# A minibinder on the surface of 3-isopropylmalate dehydratase

The binder covers a patch of 3-isopropylmalate dehydratase from Aquificaceae made up of a strand, a neighboring helix and the loops around them. The patch mixes exposed aromatic rings, acidic side chains and accessible backbone. Every structure and binding outcome described here comes from computational prediction rather than measurement.

Target sequence: MKVKGDVVKEILEELKSLPFVEEVYITSPREGADVGLLIKGRGKASERIHDINTAVNSVATSSDNPEEWVFVSWEWEEVEGR

Starting binder, a helical protein of 86 residues: NELEKRFEEAYEKLVEFMIKKGFPKSDIVDFMRNVIFALNILNKDPKKKELVEKHIRFFKMFAWNIYQSYGDDPEFPEIYELIKKL

Each design places substitutions in the binder and is compared with the current lead, initially the starting sequence.

## Facing the target's aromatic loop and helix

Carrying K54->F in helix 3, the binder is predicted to bind less well than the current lead. The lysine hydrogen-bonds to the backbone of target E67 and lies against target F71. Phenylalanine cannot make that bond, but the variant has no reliable pose, so its contacts are unknown.

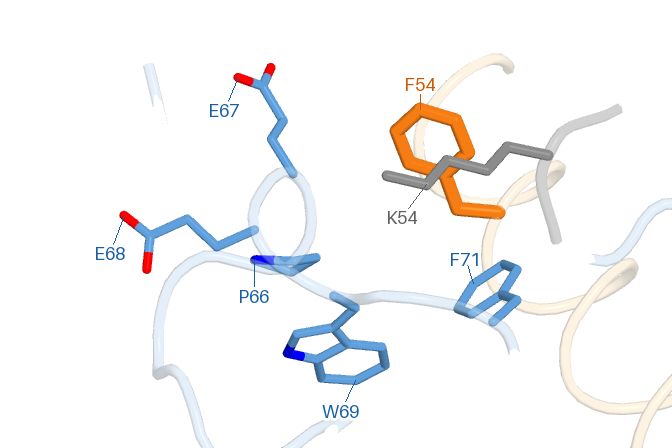
K54->F beside target E67, W69 and F71, with the old side chain gray, the new one orange and target residues blue. Throughout, dashed lines are the polar contacts of just the one model drawn; only those that persist from model to model count as bonds in the text.

Binding-wise, the D27->E and K54->F variant is predicted to be improved. In helix 2, D27 only grazes target N53, whereas the longer E27 rests against target H50 and hydrogen-bonds to it. F54 gives up the backbone bond and settles against target W69 and F71. Since K54->F alone is unfavorable, E27 appears to supply an anchor that lets this aromatic packing form. Both substitutions enter the current lead.

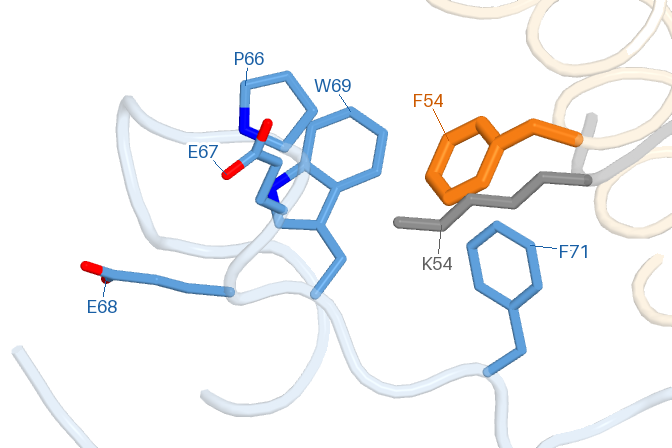
K54->F with target P66, E67, W69 and F71.

Against the target, the N65->L and S69->E variant is predicted to perform far worse than the current lead, and it finds no dependable pose. Both positions are in helix 3. N65 hydrogen-bonds to the backbone of target V72 and W74, which a leucine side chain cannot do. The small S69 fits against target A45, S46 and I49, where glutamate may be too bulky. Either change could be responsible.

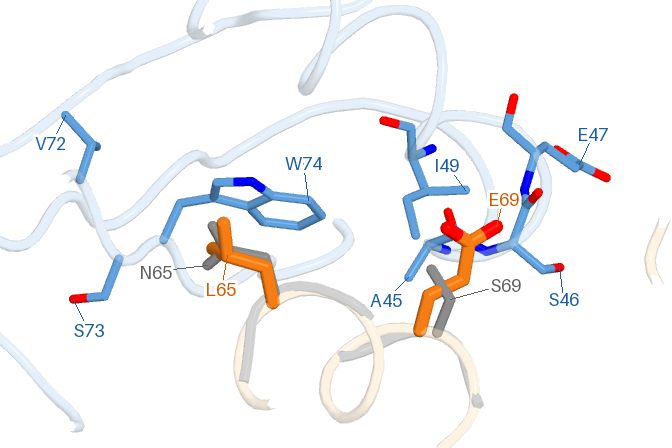
N65->L and S69->E, overlaid on the earlier pose, with target A45, S46, I49, V72 and W74.

The predicted binding verdict for E27->D with Y70->H: worsened. Shortening binder residue 27 may weaken its hold on target H50, while Y70 in helix 3 makes only glancing contact with target I49. The placement of this design is too uncertain to show which matters.

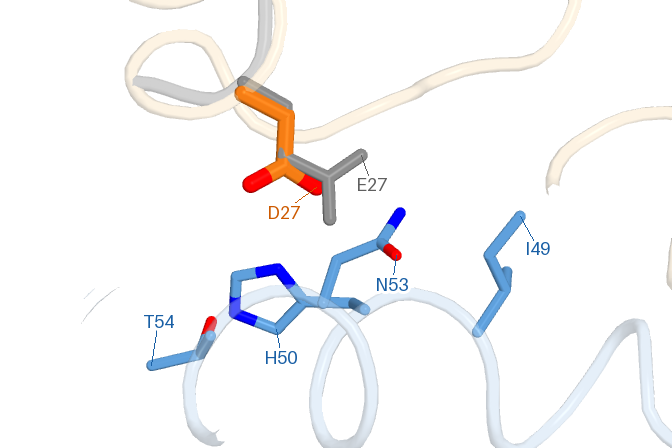
E27->D near target I49, H50 and N53.

## Helices 2 and 3 and the loop between them

The I36->V and P46->Y variant's predicted affinity for the target increases. Neither position, in helix 2 and the following loop respectively, touches the target consistently before or after. Binder M61 regains contact with target A33, but the contacts do not really explain the gain. Both substitutions are carried forward.

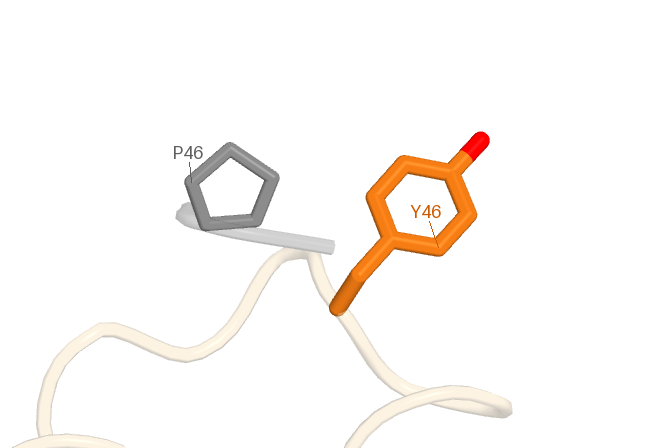
P46->Y with the two binders superimposed and no target residue near enough to draw.

The modeled complex suggests that I41->V with M61->V tightens binding relative to the current lead. V41 in helix 2 keeps the isoleucine's contact with target P66. V61 in helix 3 retains the methionine's partners, target A33, F71 and V72, and adds E31 and S73, while binder F58 now reaches target W69. Smaller side chains may let the helices sit closer, although the two effects are not separated here. This design becomes the current lead.

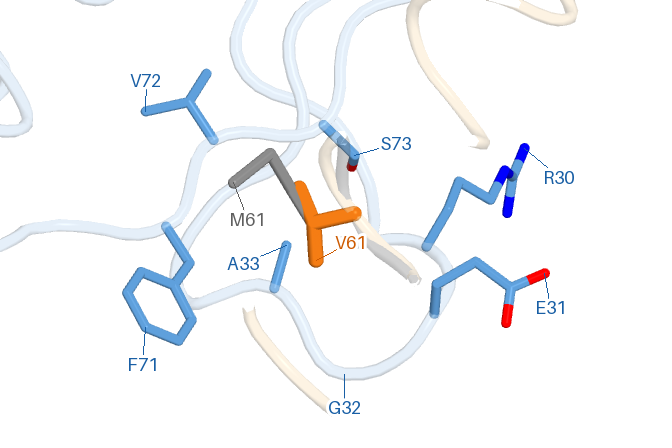
M61->V among target E31, A33, F71, V72 and S73.

Carrying W64->F and S69->V, the binder is predicted to be impaired in binding. F64 in helix 3 still covers target R30, E31, S73 and E75, but it lacks the indole NH and loses the hydrogen bond to the backbone of target W74. V69 keeps the serine's neighbors, while binder Y70 slips off target I49. The missing bond is a plausible cause, though the bulkier valine may contribute.

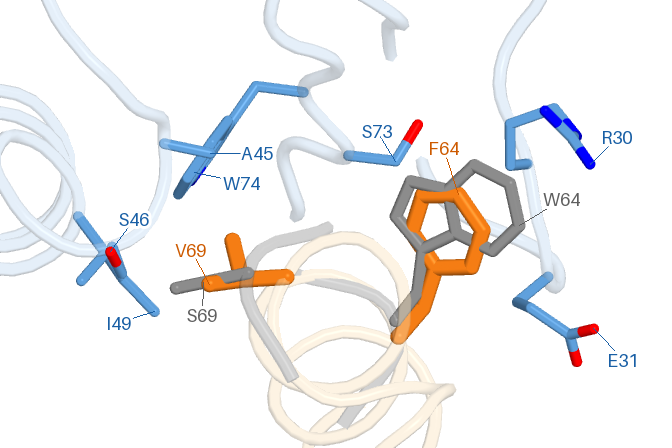
W64->F and S69->V with target R30, E31, A45, S46, I49, S73 and W74.

Binding-wise, the variant with E27->D alone is predicted to be severely impaired. E27 now hydrogen-bonds to both H50 and N53 of the target, and aspartate keeps only H50. Elsewhere, binder N34 loses its bond to target T61, and binder N65 and Y70 lose some packing. The charge is unchanged, so glutamate's extra reach appears to be what counts.

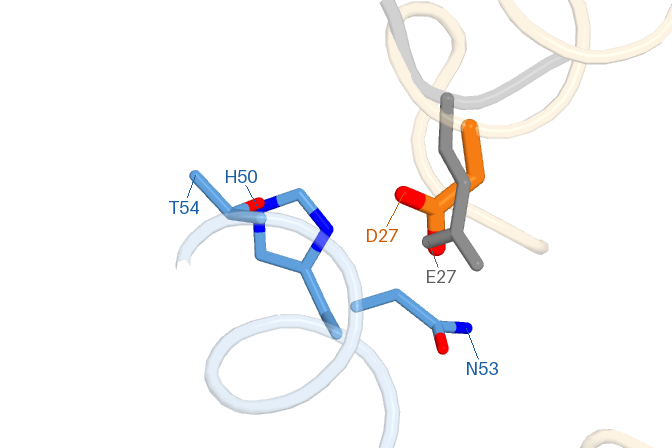
E27->D beside target H50, N53 and T54.

Against the target, the F62->S and W64->M variant is expected to perform much worse than the current lead. No trustworthy pose emerges. Methionine offers neither the broad ring of W64 nor its hydrogen bond to the target strand. F62, also in helix 3, only brushes target N57, but replacing it with serine might disturb the binder's own packing.

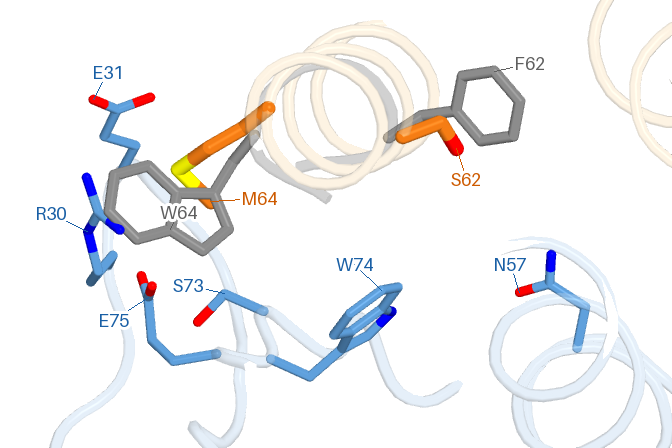
F62->S and W64->M near target R30, E31, N57, S73 and W74.

The predicted binding verdict for F37->K in helix 2: improved. The phenylalanine lies against target D64, P66 and W69. Lysine lets go of P66, keeps the other contacts and forms a salt bridge with D64. A hydrocarbon stem with a positive tip seems well matched to a site where an aromatic ring adjoins an acid. K37 joins the current lead.

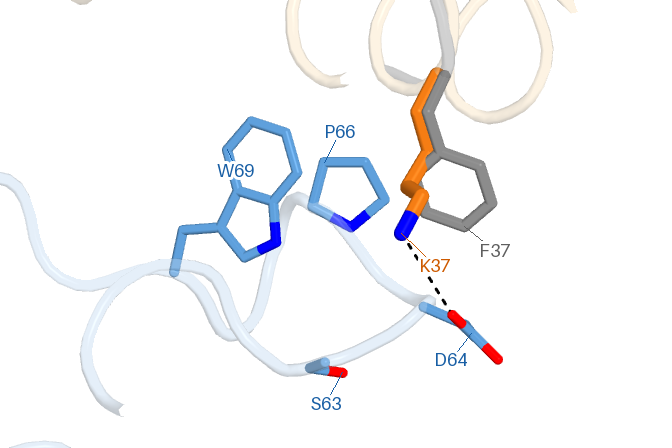
F37->K with target D64, P66 and W69.

## Helix 4 at target E31, and positions in helices 2 and 3

The F62->Q and Y80->M variant's computed affinity decreases. Q62 gains a hydrogen bond to target N57, but M80 in helix 4 has no hydroxyl to replace the tyrosine's bond to target E31. Binder K37 also loses its packing against target D64 and W69. The new bond apparently does not offset these losses.

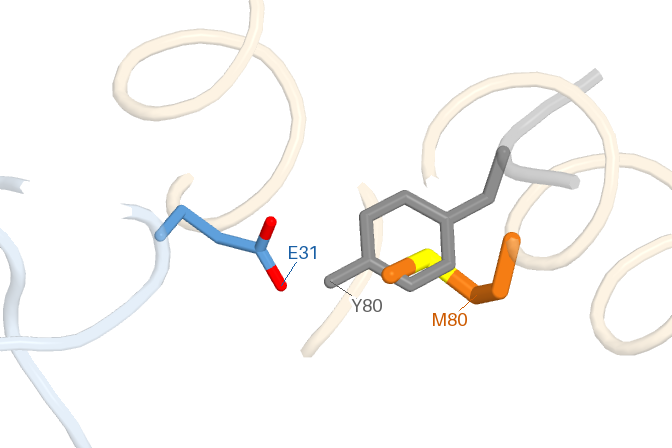
Y80->M beside target E31.

The modeled complex suggests that F58->Y with Y80->M loosens binding. F58 in helix 3 touches target W69 and F71, whereas tyrosine keeps only F71, perhaps because its hydroxyl suits this nonpolar spot poorly. M80 has no lasting contact with target E31, and binder K84 loses its salt bridge to the same residue.

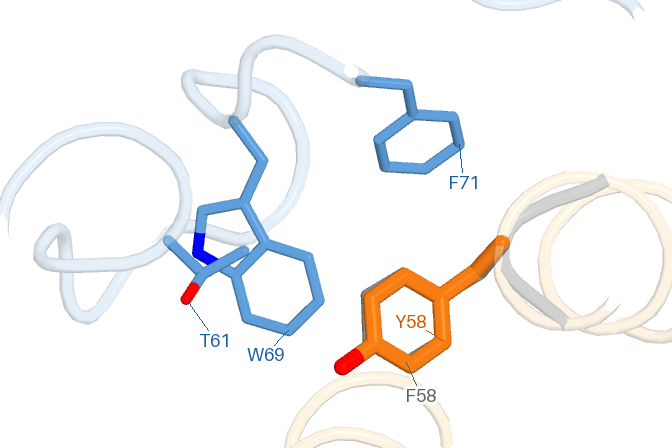
F58->Y near target T61, W69 and F71.

Carrying N43->R and Y80->M, the binder is predicted to be greatly impaired relative to the current lead. Position 43 in helix 2 makes no stable target contact with either side chain. Both Y80 and K84 lose their links to target E31, and new bonds from binder Q68 to the backbone of target W74 and W76 do not compensate. Y80->M is common to these weaker designs, which implicates it, although it is never tested alone.

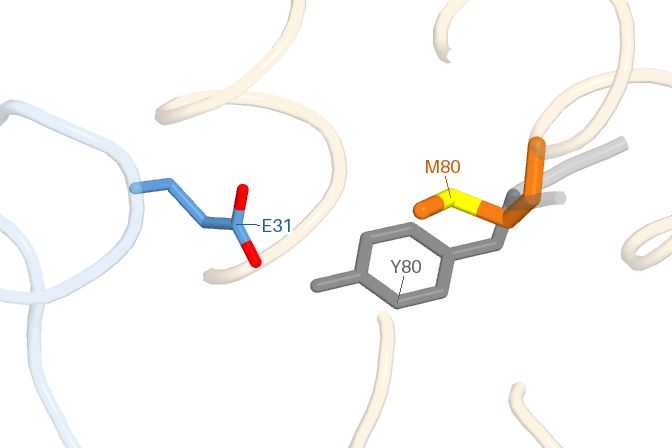
Y80->M and target E31.

Binding-wise, the K84->R variant is predicted to be essentially unchanged. Arginine in helix 4 makes the same salt bridge to target E31 as lysine, suggesting that either positive side chain can serve. The current lead keeps K84.

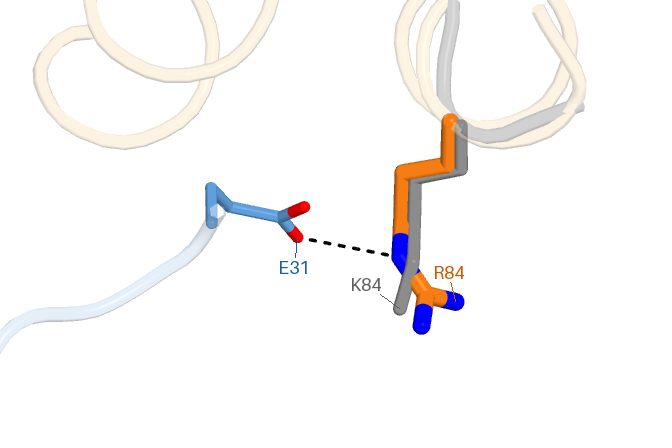
K84->R beside target E31.

Against the target, the V41->I and K84->R variant is predicted to perform far worse than the current lead. R84 keeps the salt bridge to target E31, but I41 loses the valine's contact with target P66, and neighboring binder L42 comes away from target P66 and E67. Because K84->R alone is neutral, isoleucine is the likely cause. It did touch P66 in earlier designs, so its extra methyl group may fit poorly in the present arrangement.

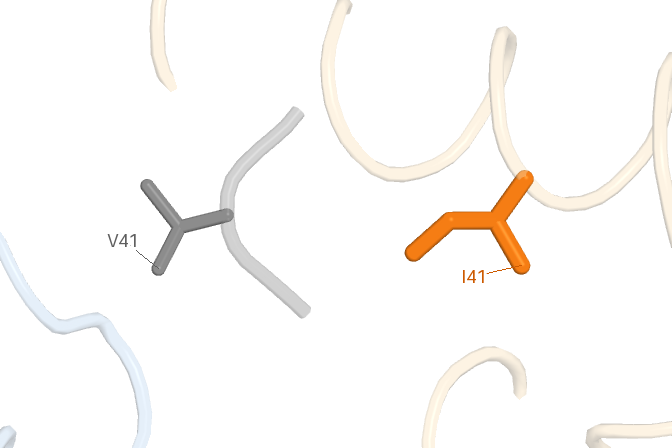
V41->I with the two binders superimposed and no target residue close enough to show.

## Along the target's strand and flanking surfaces

The predicted binding verdict for W64->G: greatly worsened. Glycine removes the ring that spans target R30, E31, S73 and E75, along with the bond to the backbone of target W74. The binder's backbone and N65 form new hydrogen bonds to target R30, but these seem a poor exchange for so much packing. Glycine may also destabilize helix 3.

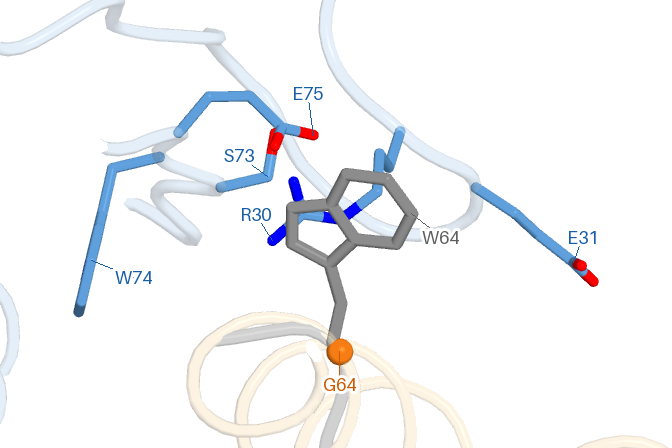
W64->G with target R30, E31, S73, W74 and E75.

The N34->Y and L42->R variant's predicted affinity decreases sharply. In helix 2, Y34 keeps a hydrogen bond to target T61 and adds one to the backbone of target N57, but abandons target W69. R42 loses the leucine's packing on target P66 and E67. Binder A38 and F58 also part from target P66 and W69, respectively, so the pair appears to pull the binder off this nonpolar patch.

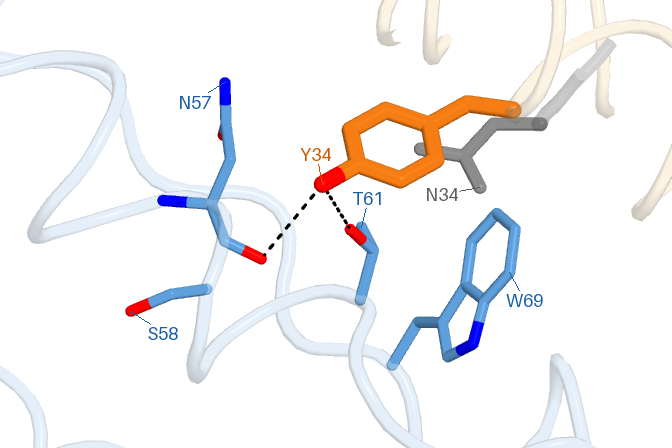
N34->Y near target N57, T61 and W69.

The modeled complex suggests that F23->E with K60->H loosens binding considerably. F23, in the loop before helix 2, rests against target H50, and glutamate trades that packing for a hydrogen bond. Position 60 in helix 3 only skims target E31 with either side chain. Binder S69 and Y70 both leave target I49. Losing the ring may unsettle this side of the interface, though K60->H could share the blame.

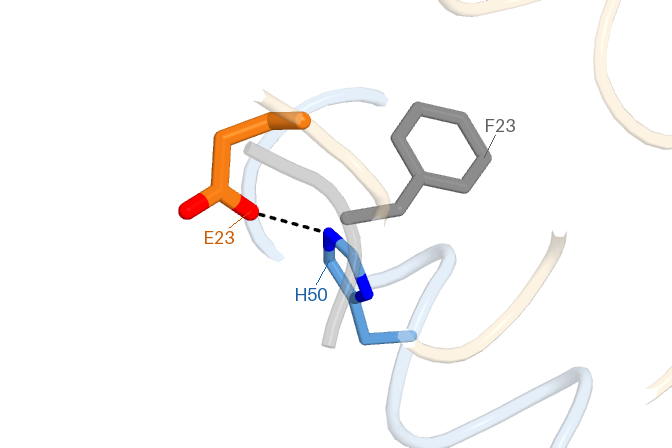
F23->E beside target H50.

Carrying Q68->R in helix 3, the binder is predicted to be impaired in binding. Glutamine lies against target W74 and E75, whereas arginine keeps only W74 and forms no salt bridge with E75. A nearby opposite charge seems to be of little use without the geometry to pair with it.

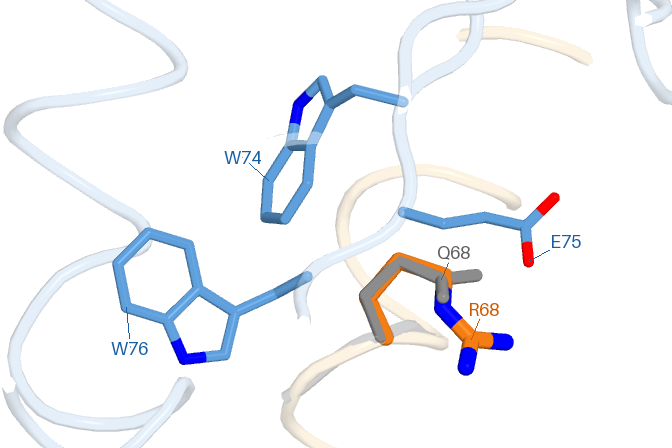
Q68->R with target W74, E75 and W76.

## What the target favors

The best design overall carries D27->E, I36->V, F37->K, I41->V, P46->Y, K54->F and M61->V. It is predicted to bind far better than the starting binder, with a confidently modeled interface.

Final sequence: NELEKRFEEAYEKLVEFMIKKGFPKSEIVDFMRNVVKALNVLNKDYKKKELVEFHIRFFKVFAWNIYQSYGDDPEFPEIYELIKKL

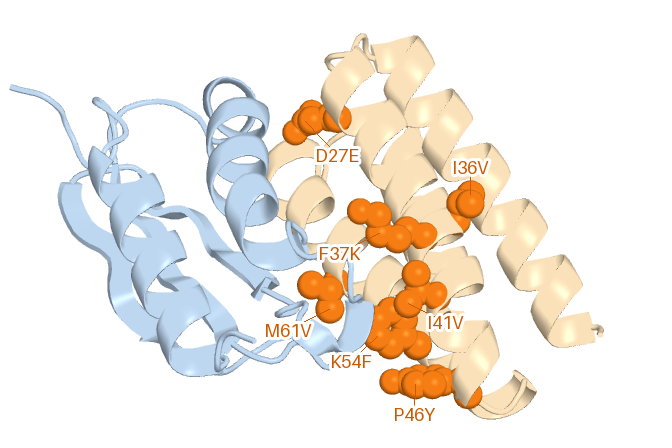
The final complex, with the target pale blue, the binder pale orange and side chains that differ from the start shown as orange spheres.

At the target's strand, the predictions favor binder W64, with its broad ring and hydrogen-bond donor, and N65, which bonds to exposed backbone. A compact V61 and a neutral Q68 flank them. Around target P66, W69 and F71, the favored surface is nonpolar and closely fitted, built from binder A38, V41, L42, F54 and F58. At the target's helix, it is a small serine at binder position 69 and an aromatic ring at 23.

The favored polar contacts depend on both reach and charge. Binder E27 bridges target H50 and N53, K37 pairs with target D64, and R57 pairs with target D34. Target E31 takes a hydrogen bond from binder Y80 and a salt bridge from lysine or arginine at 84.

The predictions argue most directly against shortening binder E27, stripping the side chain from W64, restoring isoleucine at 41 and placing arginine at 68. Paired substitutions give more tentative warnings against removing the polar groups of N65 and Y80, enlarging S69, adding a hydroxyl to F58, or replacing F23 or L42 with a charged residue.